Nanobody replacements at a strand and helix of small ubiquitin-related modifier

A phenylalanine set among basic residues distinguished the binding site on the target, small ubiquitin-related modifier. It lay on a strand beside a helix carrying lysine, leucine, alanine, aspartate and arginine. The binder was a nanobody of 125 residues. All structures and binding effects described here were computed, and none was measured.

Target sequence: MADEKKGSESEHINLKVLGQDNAVVQFKIKRHTPLRKLMNAYCDRAGLSMQVVRFRFDGQPINENDTPTTLDMEEGDTIEVYQQQTGGF

Starting nanobody: QVQLVESGGGSVQAGGSLRLSCVASGDISSIYEMGWFRQAPGKEREGVAALYWKDDISYYADSVKGRFTVSLDNAKNTVYLQMNSLKPEDTALYYCAATRRPGPGGLSPETADYWGQGTQVTVSA

In silico complex, binder last:
């Protein structure tokens, strides 16, 4: 198994976004980029509105100013997308 | 208007690496997404990788994940495609493309506003 560490790899991270339709989109972003930007990009691609979706990492809601660094994300981690399902709240 | 010029194509053996470049000129501020497509003989043109110009966020086709990296040099208005661990099935004519508007499905042959002329990549077994 090759170890492919490069300087640019430490600045960027590959993340998967898993929709409820089981579609996976993999994004690469900088570790300090607000995840709001990733969520917007996903919604643009999916034809969804930010108002009707929720994003979670490790079962926890992702706030718009969270970053891969603040959430301690690792290479290849998955963000889950749910369409407006809050259990009645 | 925007003009896109690709370079960096060529021939390599399987396992090798190549780096494609796409220089954008003209009304650069109008670009929303920019990326790469490829078309192999007898196949449909497919998306390879793209990035959002403003935010340096990129995405990839499943077939190239972990092997290809798209990146942006803002100072040179150039998008790169670093292709590592190349396989014979990566052989194709690679096109640079850009769109001025967001749209469902992201950058696609139907959403692209600008195209380069293409650069050939050939990977021999």
């Amino acid at each position: 198994m090759a170890d492919e560490k490069k300087g640019s790899e430490s600045e960027h991270i590959n993340l998967k976004v898993l929709g409820q339709d089981n579609a996976v989109v993999q994004f690469k972003i900088k570790r300090h980029t607000p995840l709001r930007k990733l969520m917007n990009a996903y919604c643009d691609r999916a034809g969804l509105s930010m108002q009707v979706v929720r994003f979670r990492f490790d079962g926890q809601p992702i706030n718009e100013n969270d970053t891969p660094t603040t959430l301690d994300m690792e290479e290849g981690d998955t963000i889950e997308v749910y369409q407006q399902q809050t259990g009645g709240f | 208007q925007v003009q896109l010029v690709e370079s960096g194509g060529g021939s390599v053996q399987a396992g090798g690496s190549l780096r494609l470049s796409c220089v954008a000129s003209g009304d650069i501020s109008s670009i929303y997404e920019m990326g790469w497509f490829r078309q192999a003989p007898g196949k449909e043109r497919e998306g390879v990788a793209a990035l959002y110009w403003k935010d340096d966020i990129s995405y990839y086709a499943d077939s190239v994940k972990g092997r290809f990296t798209v990146s942006l040099d803002n100072a040179k208005n150039t998008v790169y495609l670093q292709m590592n661990s190349l396989k014979p099935e990566d052989t194709a004519l690679y096109y640079c493309a850009a769109t001025r508007r967001p749209g469902p499905g992201g950058l696609s042959p139907e959403t692209a506003d600008y195209w380069g002329q293409g650069t050939q990549v050939t990977v021999s077994a």

Residues were numbered sequentially along each chain, without an antibody numbering scheme. In the starting model, CDR2 supplied much of the interface. Binder I57 rested against target F27, I29, K37 and L38, and binder Y59 against target F27 and R45, while the backbone of binder S58 paired with that of target K28. Binder D55 formed a salt bridge with target K37, and binder Y52 lay against target A41. CDR1 and CDR3 reached target D44 and R45, respectively. Each candidate carried replacements in the binder and was compared with its parent, the best design up to that point.

1. The predicted effect of I to Y at position 57 on binding was strongly detrimental. The isoleucine had sat among target F27, I29, K37 and L38, whereas the tyrosine candidate could not be placed reliably. This largely nonpolar recess between strand and helix probably suited the shape of isoleucine too closely to accept a long, polar-tipped ring.

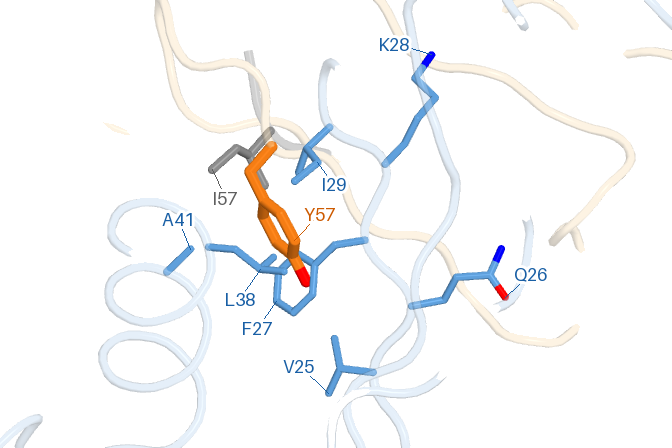
I to Y at position 57, overlaid on the parent's pose near target F27, I29 and L38, with the old side chain gray, the new one orange and target residues blue. These views use one predicted model apiece and draw its polar contacts as dashes; a bond that most other predictions lack is treated as absent in the text.

2. There was reason to expect that K to A at position 54, with P to G at position 104, made binding stronger. Position 54 made no lasting contact in either form, and position 104 merely shifted from grazing target R45 to grazing D44. Binder Y60 newly met target K28. These contacts did little to explain the gain or apportion it, and both replacements were carried forward.

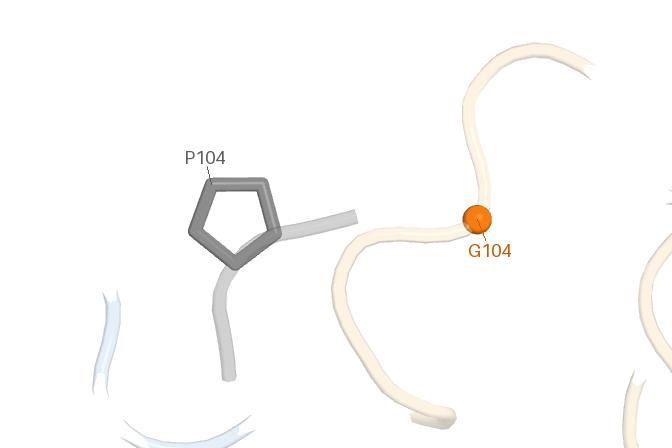
P to G at position 104, with the two binders overlaid and no target residue near enough to draw.

3. The complex bearing I to L at position 57, Y to F at position 59 and G to F at position 104 was predicted to be much looser than the parent's. No dependable binding arrangement emerged. Although two replacements were conservative, they altered both binder side chains lying against target F27. The added ring in CDR3 could also have been responsible.

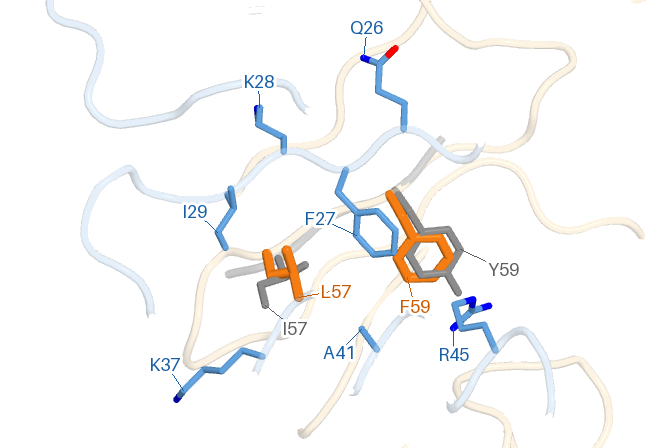
I to L at position 57 and Y to F at position 59, near target F27, I29, K37 and R45.

4. The computed effect of S to Q at position 58, Y to S at position 59 and G to Y at position 105 was highly unfavorable. The candidate's position on the target was uncertain. Serine could hardly cover target F27 and R45 as binder Y59 had, a plausible cause, although the other replacements were not separated from it.

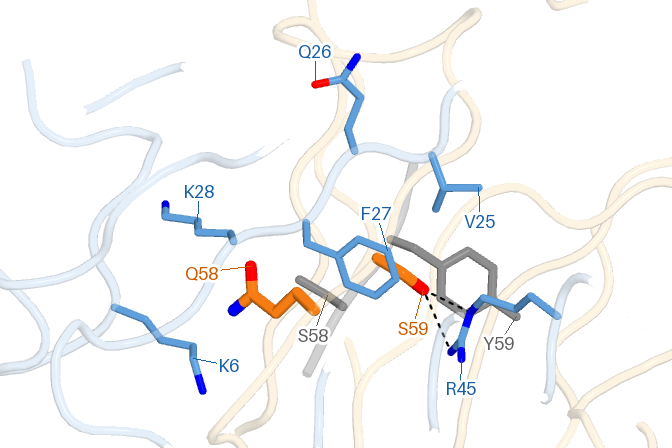
S to Q at position 58 and Y to S at position 59, near target Q26, F27, K28 and R45.

5. S to R at position 58, with G to A at position 105, was expected to make binding much weaker. The arginine preserved the backbone pairing with target K28 and added a salt bridge to target E9 and a hydrogen bond to H12, but brought its positive charge close to K28. The alanine, like the glycine, only brushed target D44. Repulsion or crowding at position 58 may have outweighed the new bonds.

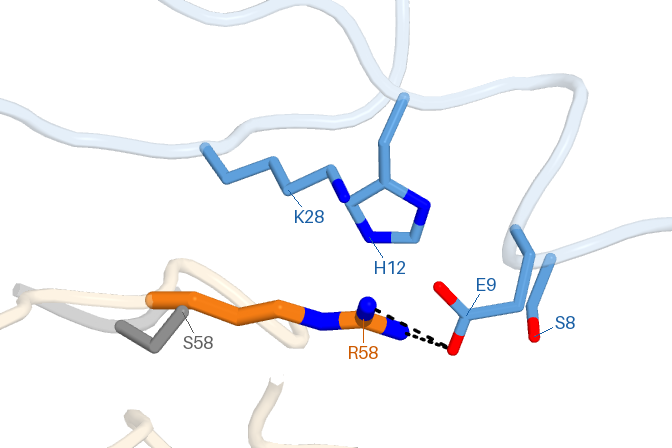
S to R at position 58, near target E9, H12 and K28.

6. With Y to N at position 52, the modelled complex was likely far looser than the parent's. The tyrosine had covered target A41 and hydrogen-bonded to D44, while the shorter asparagine held no persistent contact. Binder I57 also lost target F27 and L38 and met T33 instead. The ring therefore appeared both to cover the helix and to help seat CDR2.

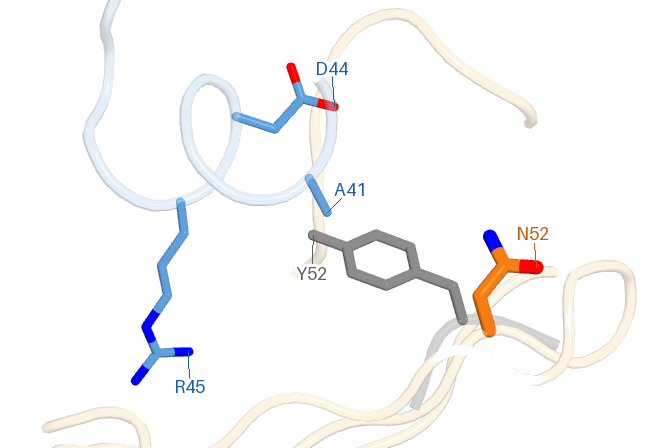
Y to N at position 52, near target A41, D44 and R45.

7. The predicted effect of D to R at position 56, I to V at position 57 and G to F at position 104 was severely detrimental. No reliable pose was obtained. The parent's D56 had hydrogen-bonded to target H12, and valine would be expected to fill the recess less completely than I57, but the loss could not be assigned to one replacement.

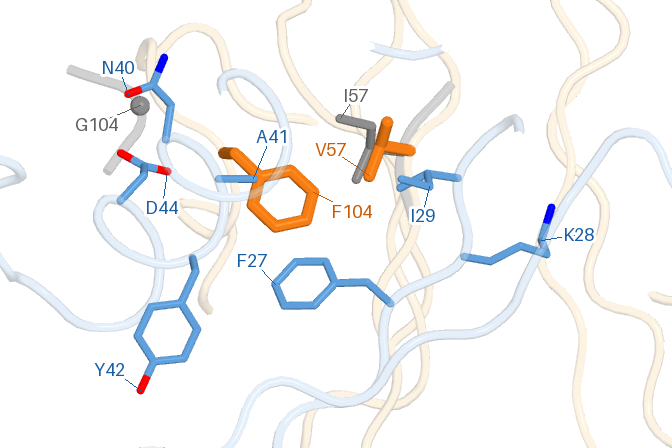
I to V at position 57 and G to F at position 104, overlaid on the parent's pose near target F27, I29, A41 and D44.

8. The models gave reason to expect that E to L at position 33 strengthened binding. The glutamate had placed a negative charge near target D44. Leucine scarcely reached that residue, and binder Y32 regained a hydrogen bond to it that had been present at the start. Relief of repulsion was the likely explanation, and the replacement was kept.

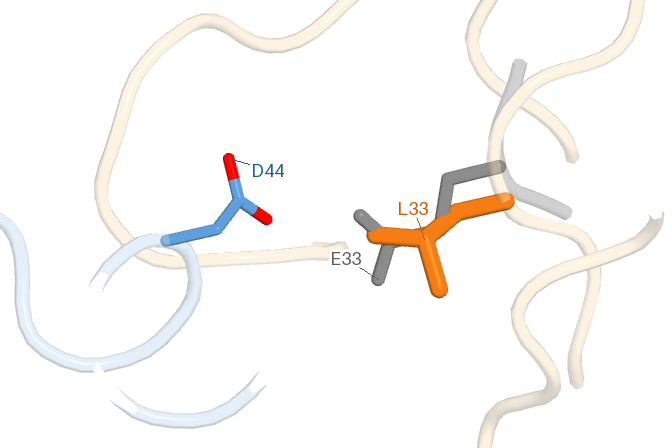
E to L at position 33, near target D44.

9. The complex bearing Y to F at position 52 and G to W at position 105 was predicted to be about as tight as the parent's. Phenylalanine lost the hydrogen bonds to target A41 and D44 but still lay against both. Tryptophan retained the backbone bond to target D44 and reached A46 and G47. The ring at position 52 seemed to matter more than its hydroxyl, unless the tryptophan masked a loss. The parent was retained.

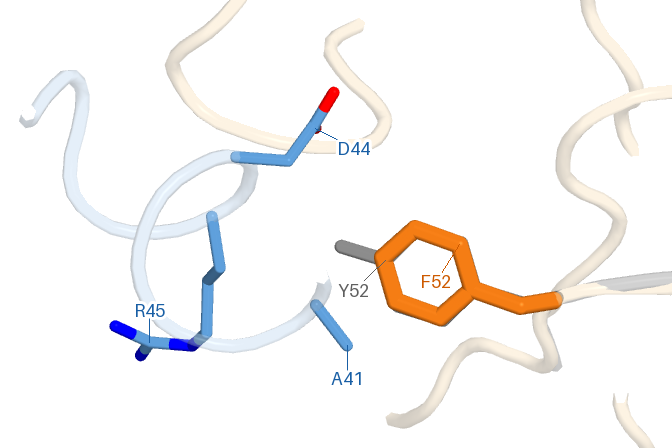
Y to F at position 52, near target A41, D44 and R45.

10. The modelled effect of G to R at position 104 and G to W at position 106 was strongly unfavorable. Both glycines had lightly touched the end of the target helix. The arginine made only glancing contacts and the tryptophan leaned on target R45, while binder Y32 and Y52 ceased to rest against target D44. The added bulk may have displaced these rings.

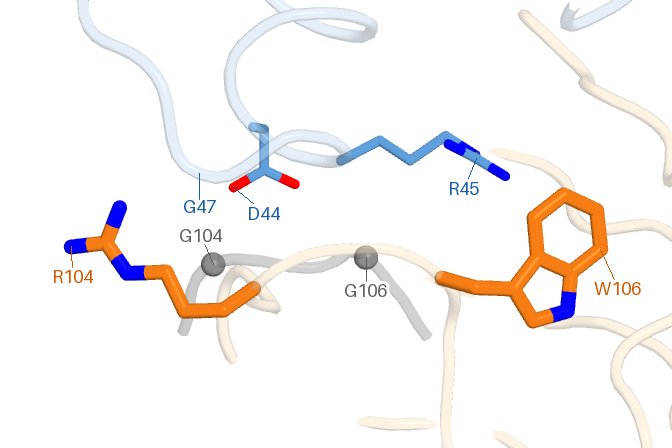
G to R at position 104 and G to W at position 106, near target D44, R45 and G47.

11. G to Y at position 103, G to H at position 104 and G to Y at position 106 were together expected to weaken binding greatly. Of these formerly peripheral positions, only 106 gained a firm contact, with target R45. Binder Y32 and Y52 again drew away from target D44, and Y52 lost its hydrogen bond there. The loop apparently needed some of the compactness or flexibility of its glycines.

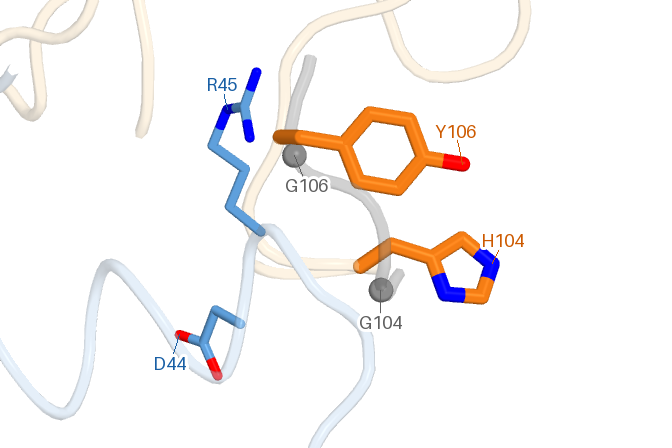
G to H at position 104 and G to Y at position 106, near target D44 and R45.

12. With S to W at position 58, the computed complex was likely much looser than the parent's. Tryptophan kept the backbone pairing with target K28 and lay against H12 and K28, but binder T69 lost its contact with that lysine. Since an uncharged side chain also fared poorly here, size seemed a better common explanation than charge.

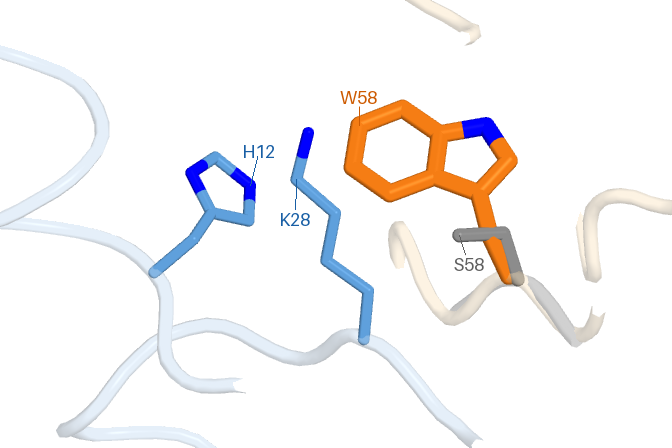
S to W at position 58, near target H12 and K28.

13. The predicted effect of D to P at position 55 was markedly detrimental. Proline remained against target K37 but could not form the salt bridge, and binder Y52 no longer rested on target D44. Because proline restricts the backbone and lacks an amide hydrogen, distortion of CDR2 may have mattered more than the missing charge.

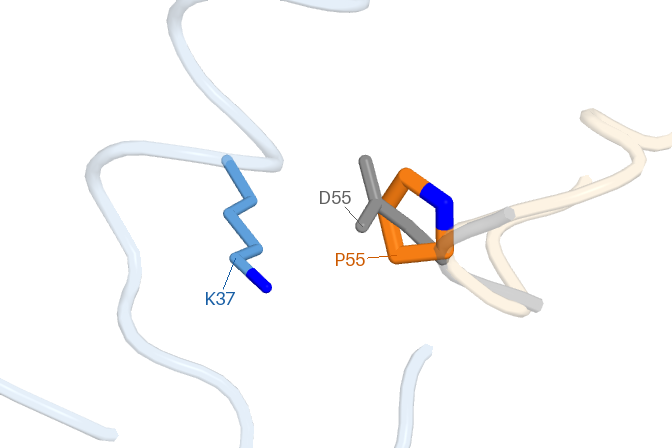
D to P at position 55, near target K37.

14. There was reason to expect that I to Y at position 57, with G to H at position 104, made binding far weaker. The candidate had no trustworthy placement on the target. The tyrosine alone had done the same in an earlier parent, so a poor fit in the recess probably sufficed.

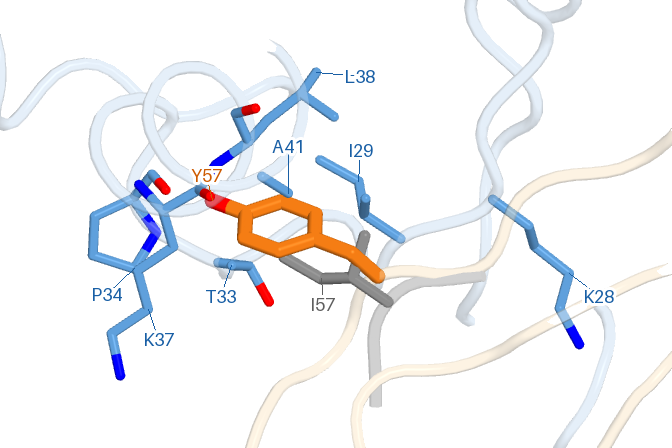
I to Y at position 57, overlaid on the parent's pose near target I29, K37, L38 and A41.

15. The complex bearing S to A at position 58, T to R at position 99 and R to L at position 101 was predicted to be tighter than the parent's. Alanine kept the backbone pairing with target K28 and now also nestled against it. Arginine formed a salt bridge with target D44 where threonine had made no stable contact, and position 101 stayed clear of the target. Target D44 also gained a bond from the backbone of binder G104 and lost one from binder Y32. Charge pairing and a small nonpolar side chain were both plausible contributors, and all three replacements were carried forward.

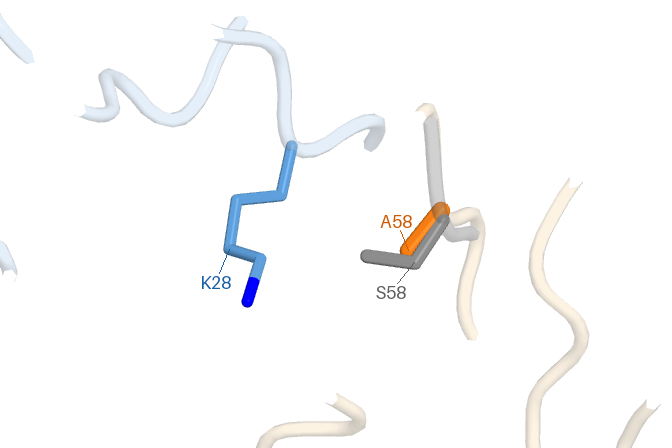
S to A at position 58, near target K28.

16. The computed effect of Y to M at position 59 was strongly unfavorable. The tyrosine had spanned target F27 and R45, whereas the methionine candidate could not be positioned with confidence. A flexible chain presumably could not reproduce the fit of a flat, hydroxyl-bearing ring against an aromatic residue and an arginine.

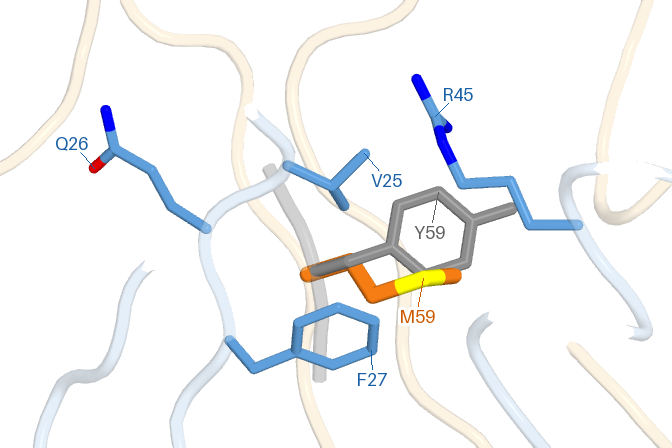
Y to M at position 59, near target Q26, F27 and R45.

17. D to W at position 55, with G to R at position 104, was expected to make binding weaker. Tryptophan spread over target K37, N40 and A41 but gave up the salt bridge, while position 104 lost its backbone bond to target D44. The broader contact apparently failed to compensate, though either replacement could have caused the decline.

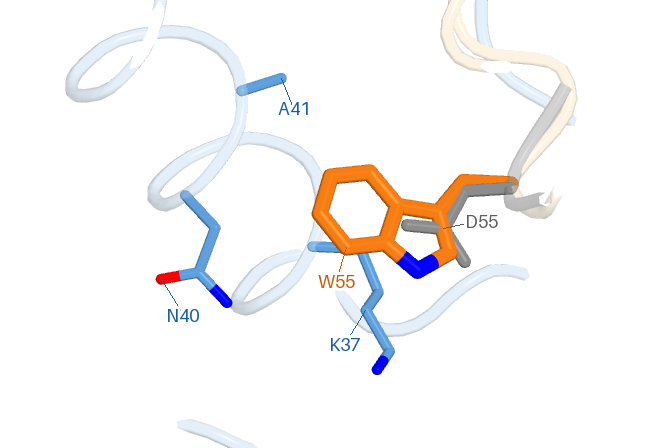
D to W at position 55, near target K37, N40 and A41.

18. With D to Q at position 55 and G to P at position 105, the modelled complex was likely no different in strength from the parent's. Glutamine stayed against target K37 without a salt bridge. Proline met target G47, the backbone bonds from positions 104 and 105 to target D44 disappeared, and binder Y52 gained a bond to the backbone of target R45. The salt bridge thus seemed dispensable in this combination, and the parent was retained.

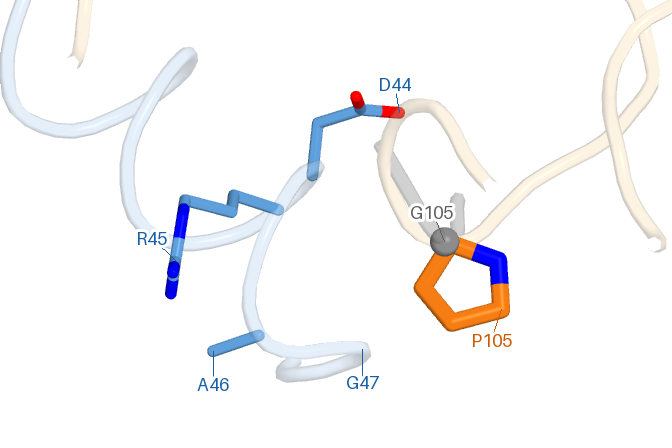
G to P at position 105, near target D44, R45, A46 and G47.

The best design was candidate 15, which had a confidently modelled interface and was predicted to bind far better than the starting nanobody. It carried E to L at position 33, K to A at 54, S to A at 58, T to R at 99, R to L at 101 and P to G at 104.

Final nanobody: QVQLVESGGGSVQAGGSLRLSCVASGDISSIYLMGWFRQAPGKEREGVAALYWADDIAYYADSVKGRFTVSLDNAKNTVYLQMNSLKPEDTALYYCAARRLPGGGGLSPETADYWGQGTQVTVSA

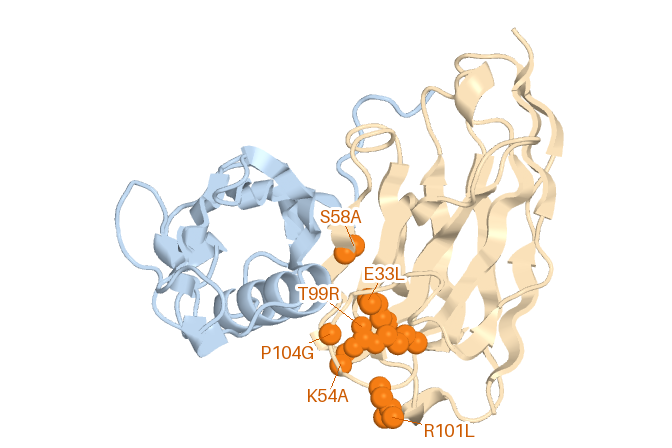
The whole final complex, with the target pale blue, the binder pale orange and side chains differing from the start as orange spheres.

The predictions favored a binder anchored by CDR2 between the target's strand and helix. Isoleucine at position 57 filled the recess at target F27, I29, K37 and L38, and tyrosine at 59 covered target F27 and R45. Every candidate altering either fared much worse. Position 52 appeared to need an aromatic ring over target A41, and position 58 a small side chain beside its backbone pairing with target K28. Aspartate at 55 complemented target K37, although glutamine was tolerated in combination.

Around target D44, the models favored an uncharged residue at binder position 33 and, as part of a combined change, arginine at 99, with glycines at 104 to 106 offering backbone hydrogen bonds. Of those, position 105 was the most accommodating. The features to avoid were a negative charge facing target D44, proline at 55, bulk at 58 and probably bulk at 104 and 106, even where a larger side chain made additional contacts.